# Mutating a two-helix minibinder against an FHA domain-containing protein

Target, an FHA domain-containing protein from Pseudomonadota: MALTDVQKADVDAPYIDGELIPVPAAAGELIPAGTIVCINADGLAVGGQVAPDLVYAGRAEERADNTGGGNGDIPVLVRRHKAFRWANDGTVTQAALGKRIFILDNRTLTNAAGIDDTTHSPSGVVVMLASDGVWTE

Starting binder, 71 residues: HLSPAERAEIRRQIEQYERELRRLSRQMERLYREMRRQGGGTAAQRAEFYALAWQAMDVYQKAYAAARRLQ

Structure prediction before any mutation:
């Protein structure tokens, strides 16, 4: 298919920088800086973990220590809409590019055979694989 | 059971909360960046930042609760 004249023109599609959002911490949670933050069914922040039905939220900008607290007693500062690097458990390959894979812990992603959303929660979208890890958004 | 009018009112509330959350988040980001340039910021800056964070968290919780009522 040949491009039309309009389609051949460059455009300046706008973009938005990433943003911080404060999500209330779940009771008893400790979320270290730089780790995966998820949102549970009650709208509360929990760390990345093996569990179904969590929603990937982003990266913790700062440590949030709610180990003595109840639901919502402190905010978790979540950075979103940026690419972040996570550890590869050895199963994530270039075939994952453009896909969501699965959260294995608060800093590690997996795409191992047999893992699905009945046992694990989806990650952000894989945007780059590098020797140093898996970058998602 | 929610009526169509009740659902419309809840949607309007959510939109207001989302606008407020965006406003607070941008204020937080501006101050956060200034604090980072200054090696963590002054005590006054940190207090202002977390006051904004608590306000934003309150708005987030209200938006979430309202959204749950529509589900």
């Amino acid at each position: 298919m040949a491009l039309t004249d309009v389609q051949k023109a460059d455009v300046d599609a706008p973009y938005i920088d990433g943003e911080l959002i404060p999500v209330p911490a779940a009771a008893g949670e400790l979320i270290p800086a730089g780790t995966i933050v998820c949102i549970n069914a009650d709208g509360l922040a929990v760390g990345g973990q093996v569990a179904p039905d969590l929603v990937y939220a982003g990266r913790a900008e700062e440590r949030a220590d709610n180990t003595g607290g109840g639901n919502g007693d402190i905010p978790v500062l979540v950075r979103r809409h940026k690419a972040f690097r996570w550890a590869n458990d050895g199963t994530v390959t270039q075939a994952a590019l453009g896909k969501r894979i699965f959260i294995l812990d608060n800093r590690t992603l997996t795409n191992a055979a047999g893992i699905d959303d009945t046992t694990h929660s989806p990650s952000g979208v894989v945007v780059m694989l590098a020797s140093d890890g898996v970058w998602t958004e | 059971h929610l009526s169509p009018a009740e659902r419309a009112e809840i949607r309007r509330q959510i939109e207001q909360y989302e606008r407020e959350l965006r406003r607070l988040s941008r204020q937080m980001e501006r101050l956060y960046r200034e604090m980072r340039r200054q090696g963590g910021g002054t005590a006054a800056q940190r207090a202002e930042f977390y006051a904004l964070a608590w306000q934003a968290m309150d708005v987030y919780q209200k938006a979430y609760a309202a959204a749950r009522r529509l589900q």

The site centres on a nonpolar target strand, L20 to P24, with I74, P75 and L77 alongside and the charged D17, D42, E61, E62 and R79 around the rim. Both binder helices lie against it. All structures and binding outcomes here come from computation, and none has been measured. Each variant is built on the best design so far, the incumbent, and compared with it.

## 1. A56V

A56V comes out behind the starting design in the prediction. Binder A56, on helix 2, rests against target P22, and with valine the binder cannot be placed reliably. The branched side chain may need more room than this spot offers, and alanine stays.

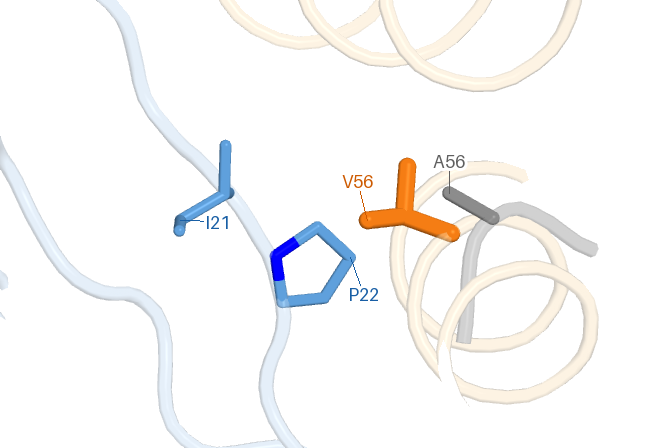
A56V overlaid on the earlier pose, with the old side chain in gray, the new one in orange, and target I21 and P22 in blue. The close-ups each come from a single predicted structure, whose polar contacts are dashed; some don't hold up in repeat predictions, and the text doesn't count them.

## 2. E29R

The prediction puts E29R behind the incumbent. Binder E29, on helix 1, forms a salt bridge with target R79. Arginine would turn that attraction into repulsion, which plausibly explains why the variant has no dependable binding geometry. Glutamate is kept.

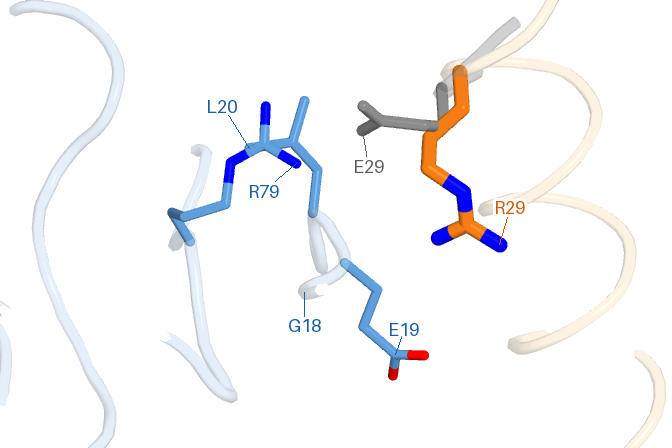
E29R overlaid on the earlier pose, near target G18, E19, L20 and R79.

## 3. R36H/Y60N

R36H/Y60N falls behind in the prediction and is dropped. Binder R36, on helix 1, has no lasting target contact, whereas Y60 on helix 2 covers target V23 and P24. Trading that ring for a small polar amide is the likelier cost, but the variant's placement is uncertain and neither mutation is tested alone.

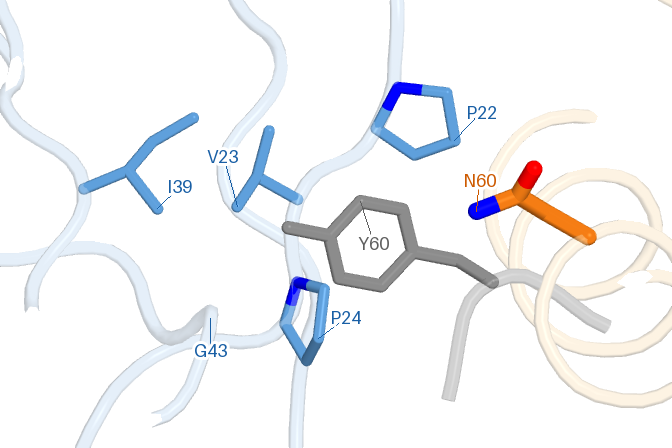
Y60N beside target P22, V23, P24, I39 and G43.

## 4. R68Y

With R68Y, the design comes out behind in the prediction, so arginine remains. Binder R68, near the end of helix 2, only grazes target A41 and D42, yet the variant yields no convincing complex. Such light contacts do not explain the loss.

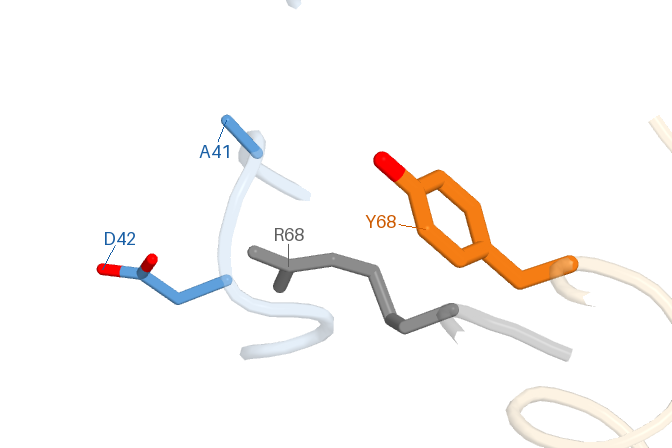
R68Y next to target A41 and D42.

## 5. M28Y/Y50D

M28Y/Y50D comes out about level in the prediction, and the incumbent stands. On helix 1, Y28 keeps methionine's contact with target P22, while also touching target L20 and hydrogen bonding to its backbone. On helix 2, D50 gives up tyrosine's hydrogen bond to target E62 and its contact with L77.

Binder R46 gains a salt bridge to target E62. However, binder S25 loses its hydrogen bond to the target L20 backbone, binder A56 leaves target P22, and binder E29 exchanges its bridge to target R79 for proximity to the like-charged D17. Gains and losses may cancel.

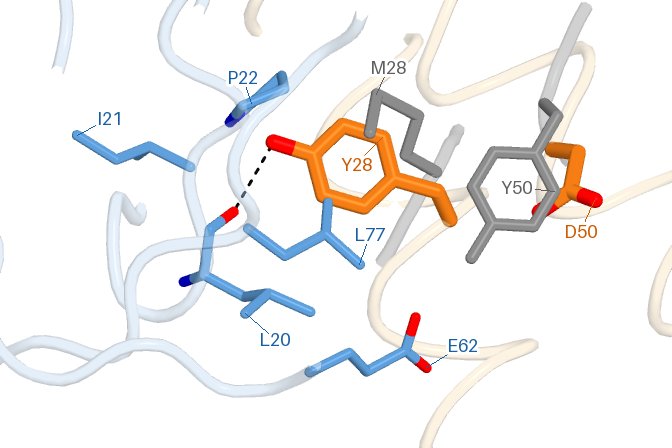
M28Y/Y50D with target L20, I21, P22, E62 and L77.

## 6. E29L/Y32S/Y60V/Y64E

The prediction places E29L/Y32S/Y60V/Y64E behind, and it is discarded. Helix 1 loses the side chains that pair with target R79 and hydrogen bond to target E61. Helix 2 loses the rings lying over target V23, P24, D42 and G43, and binder E64 would bring an acid near target D42. Any of these could hurt, and no trustworthy structure emerges to distinguish them.

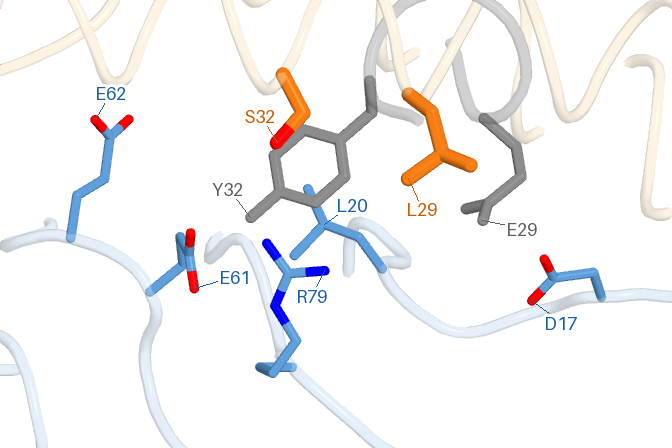
E29L/Y32S with target D17, L20, E61, E62 and R79.

## 7. Y32R

Y32R trails the incumbent in the prediction. Binder Y32, on helix 1, lies against target L20 and E61 and hydrogen bonds to the latter. Arginine might seem suited to an acidic neighbour, but the variant fails to dock convincingly. The ring's shape probably matters more than opposite charge, and tyrosine stays.

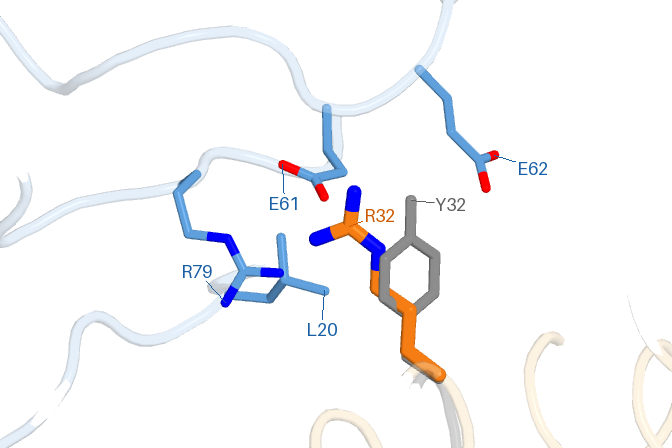
Y32R overlaid on the earlier pose, near target L20, E61, E62 and R79.

## 8. Y60F

Y60F comes out ahead in the prediction and becomes the incumbent. The helix 2 ring still covers target V23 and P24 and now reaches I39. Nearby, binder Y64 moves a hydrogen bond from the backbone of target G43 to that of N40. Removing the hydroxyl probably lets the ring settle among nonpolar side chains without burying a polar group.

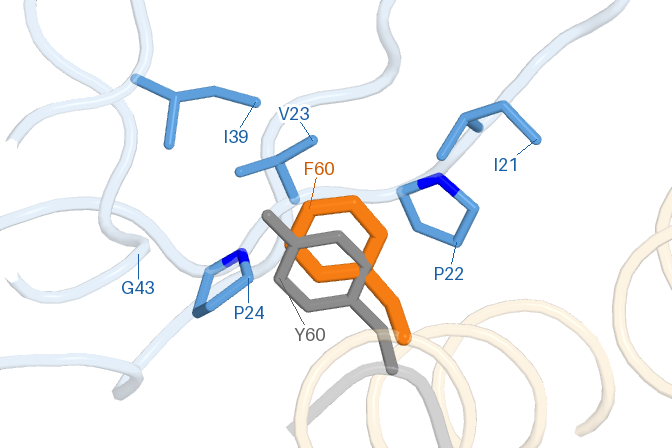
Y60F among target I21, P22, V23, P24, I39 and G43.

## 9. E18L

The prediction puts E18L ahead, and it is carried forward. Neither side chain at this helix 1 position touches the target consistently at this stage. Elsewhere, binder F49 gains contact with target L20, and the hydrogen bond from binder Y64 returns from target N40 to G43. These shifts offer no clear explanation for the gain.

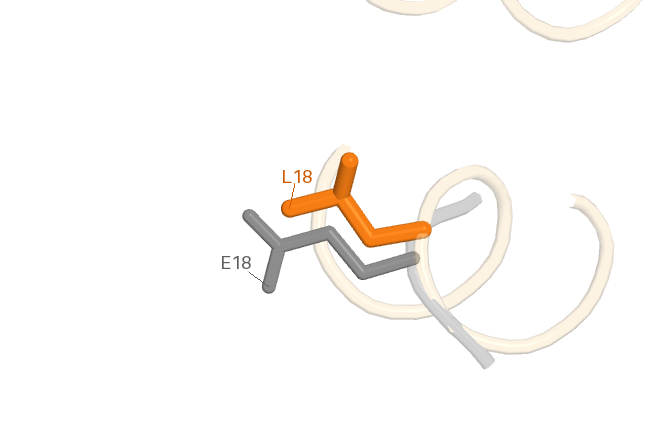
E18L, with no target residue close enough to draw.

## 10. Y64F

Y64F moves ahead in the prediction and is kept. On helix 2, phenylalanine still sits against target D42 and G43 but lacks tyrosine's hydrogen bonds to the backbone of target A41 and G43. Those bonds may not have repaid the cost of stripping water from the hydroxyl.

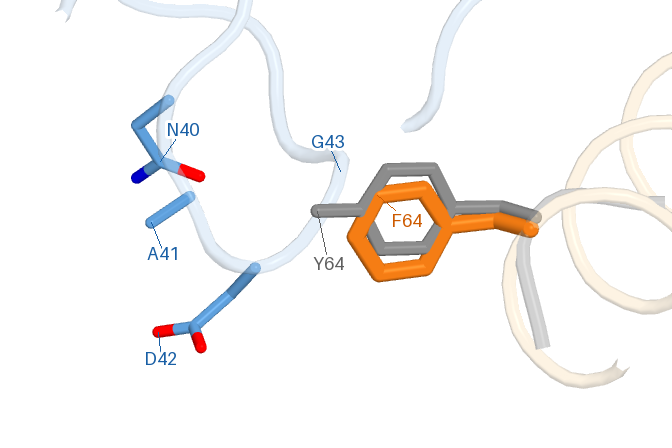
Y64F beside target N40, A41, D42 and G43.

## 11. R33Q/A56G

R33Q/A56G comes out ahead in the prediction, giving a new incumbent. Binder R33 on helix 1, originally salt-bridged to target D17, by now only brushes it, and Q33 brushes target R79 instead. On helix 2, glycine lightens the contact with target P22. Relief of crowding would agree with A56V, but removing a positive charge near target R79 could also help.

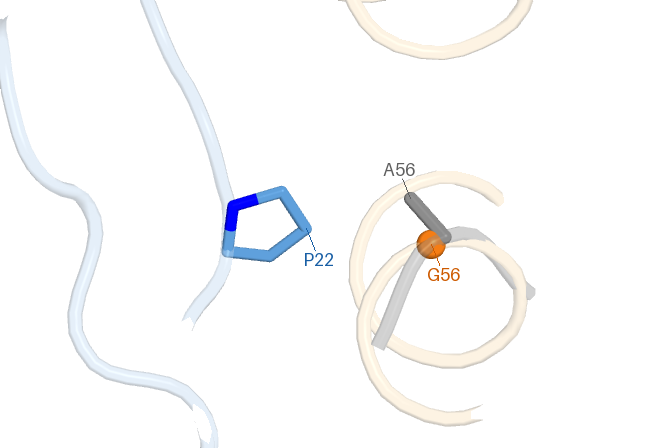
A56G opposite target P22.

## 12. Y50E/W54F/G56A/F60W

Y50E/W54F/G56A/F60W lands far behind in the prediction and is dropped. All of these sit on helix 2. Binder E50 loses the hydrogen bond to target E62 and shares its charge. Binder F54 touches target I74 and P75, where tryptophan touched D73 and P75. Binder A56 presses on target P22 again, and W60 adds target I21 to its neighbours. Added contacts need not mean a better fit: crowding or repulsion could be responsible, though no mutation is isolated.

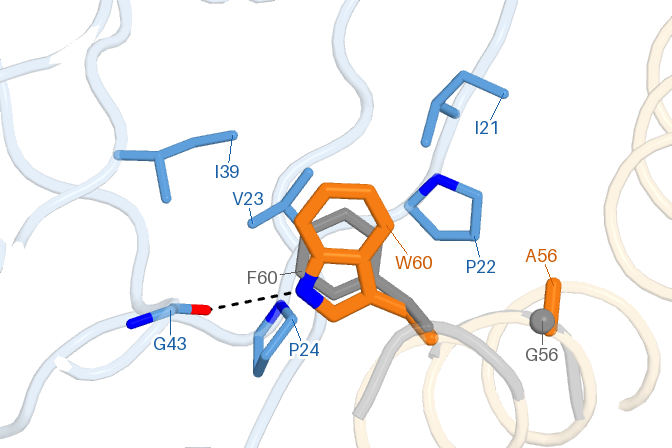
G56A/F60W with target I21, P22, V23, P24, I39 and G43.

## 13. R22D/Q61A/K62A/R68K

In the prediction, R22D/Q61A/K62A/R68K comes out ahead, and the whole set is retained. On helix 1, R22 had no regular partner, whereas D22 meets target I16 and hydrogen bonds to the backbone of target D17 and G18. Binder R26 also settles against target D17.

On helix 2, A61 gives up contact with target P24, position 62 stays off the interface, and K68 only skims target A41 and D42, where arginine had come to form a salt bridge with D42. Aspartate is a good acceptor for backbone amides, making it a plausible but unproven source of the gain.

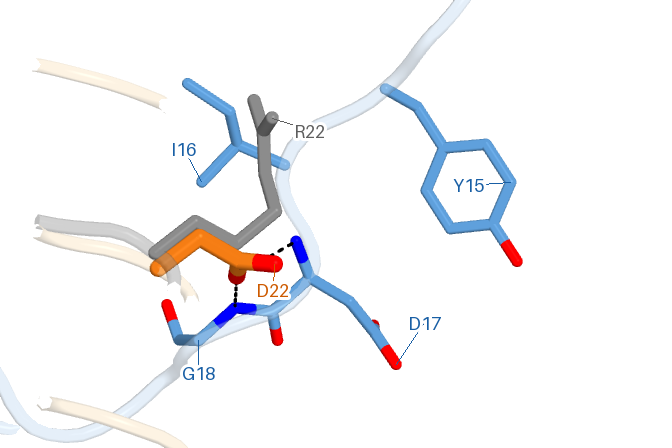
R22D beside target Y15, I16, D17 and G18.

## 14. A47R

A47R runs about even with the incumbent in the prediction and is not adopted. Neither residue at this helix 2 position engages the target consistently, which probably explains why size and charge matter little.

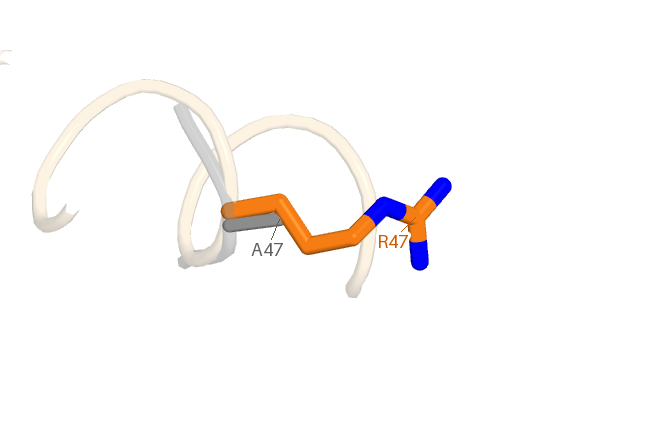
A47R, with no target residue near enough to show.

## 15. M28K

M28K comes out far behind in the prediction, so methionine stays. Binder M28, on helix 1, rests on target P22, and the lysine variant has no reliable placement. Tyrosine was tolerated here alongside Y50D, so the likely problem is a charge against the nonpolar strand rather than bulk.

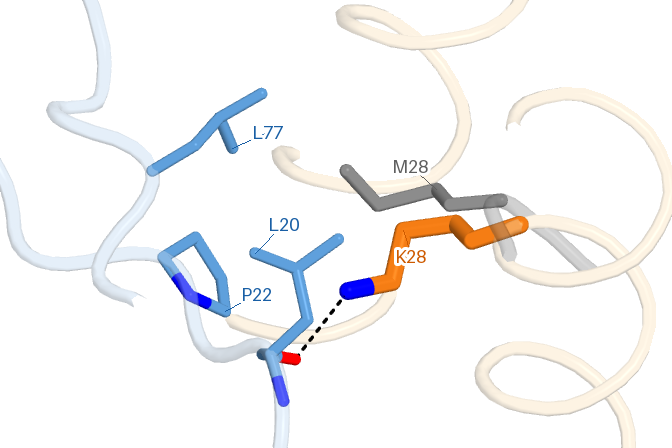
M28K near target L20, P22 and L77.

## 16. D22L/Y50S

The prediction leaves D22L/Y50S behind, and the incumbent holds. On helix 1, L22 still touches target I16 but cannot hydrogen bond to the backbone of target D17 and G18, and binder R26 loses a salt bridge to target D17. On helix 2, S50 no longer reaches target E62, although binder Y32 picks up a hydrogen bond to it. Lost polar contacts at either position could account for the result.

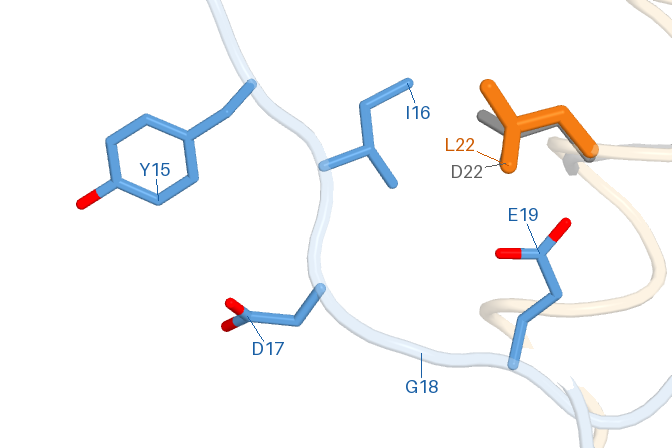
D22L alongside target Y15, I16, D17, G18 and E19.

## 17. T42S

T42S comes out roughly level in the prediction, and threonine is kept. Binder position 42 lies in the loop between the helices, without persistent target contact before or after, so the lost methyl group seems unimportant.

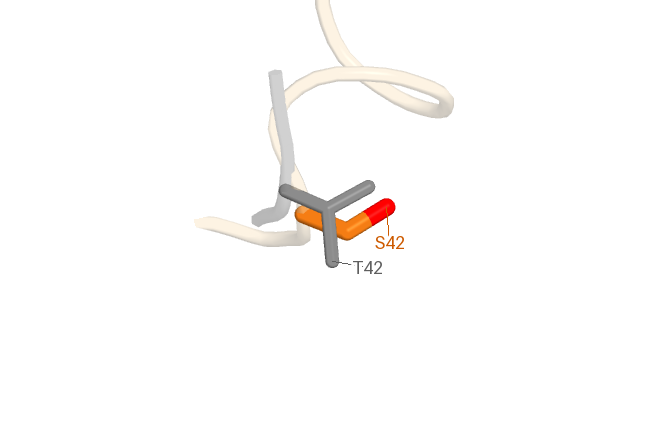
T42S, with no target residue within drawing range.

## 18. L18I/L21I/A53G/F64M

L18I/L21I/A53G/F64M falls far behind in the prediction and is discarded. In the incumbent, binder L18 and L21 on helix 1 touch target I16 and I21, respectively. On helix 2, A53 lightly meets target P22, P75 and L77, while F64 covers target A41, D42 and G43. Isoleucine and glycine favor helices less than the residues they replace, and methionine lacks a flat ring. The variant cannot be positioned reliably, and these possible costs cannot be separated.

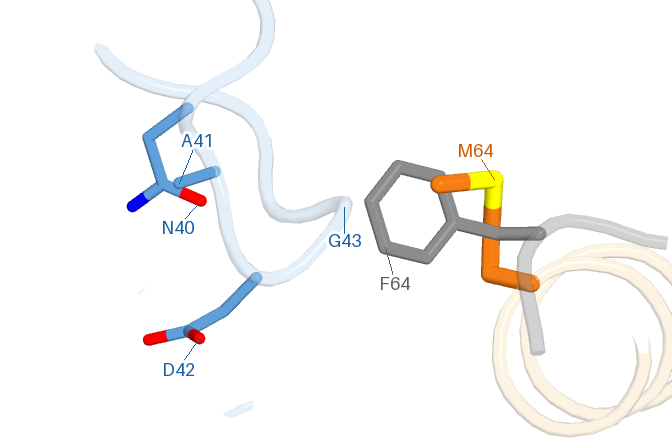
F64M next to target N40, A41, D42 and G43.

## The resulting design

The best design is variant 13, which comes out far ahead of the start in the prediction and has a confidently modelled interface. It carries E18L/R22D/R33Q/A56G/Y60F/Q61A/K62A/Y64F/R68K.

Final binder: HLSPAERAEIRRQIEQYLRELDRLSRQMERLYQEMRRQGGGTAAQRAEFYALAWQGMDVFAAAFAAAKRLQ

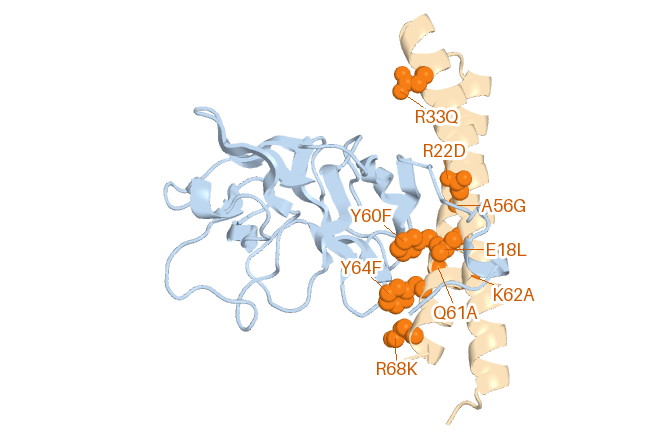
The whole final complex, with the target in pale blue, the binder in pale orange, and side chains that differ from the start as orange spheres.

## What this target wants from a binder

The predictions favor a nonpolar centre. Binder M28 covers target P22, F60 fits among target I21, V23, P24 and I39, and F64 lies over target A41 to G43. Single mutations support phenylalanine over tyrosine at binder positions 60 and 64, and leucine over glutamate at 18. Binder L21, F49, W54 and M57 extend this surface, though none is tested alone.

At the rim, they favor matched polar groups: binder E29 with target R79, binder Y32 with target E61 and, on evidence from combined mutations only, binder D22 with the target D17 and G18 backbone. Binder R26 and Y50 also pair with target D17 and E62, respectively, with less certain benefit.

The predictions argue for keeping binder position 56 very small, and against lysine at 28, arginine at 29 or 32, and tyrosine at 68. Variants without a ring at binder position 60 or 64 also come out behind, though always with other mutations present.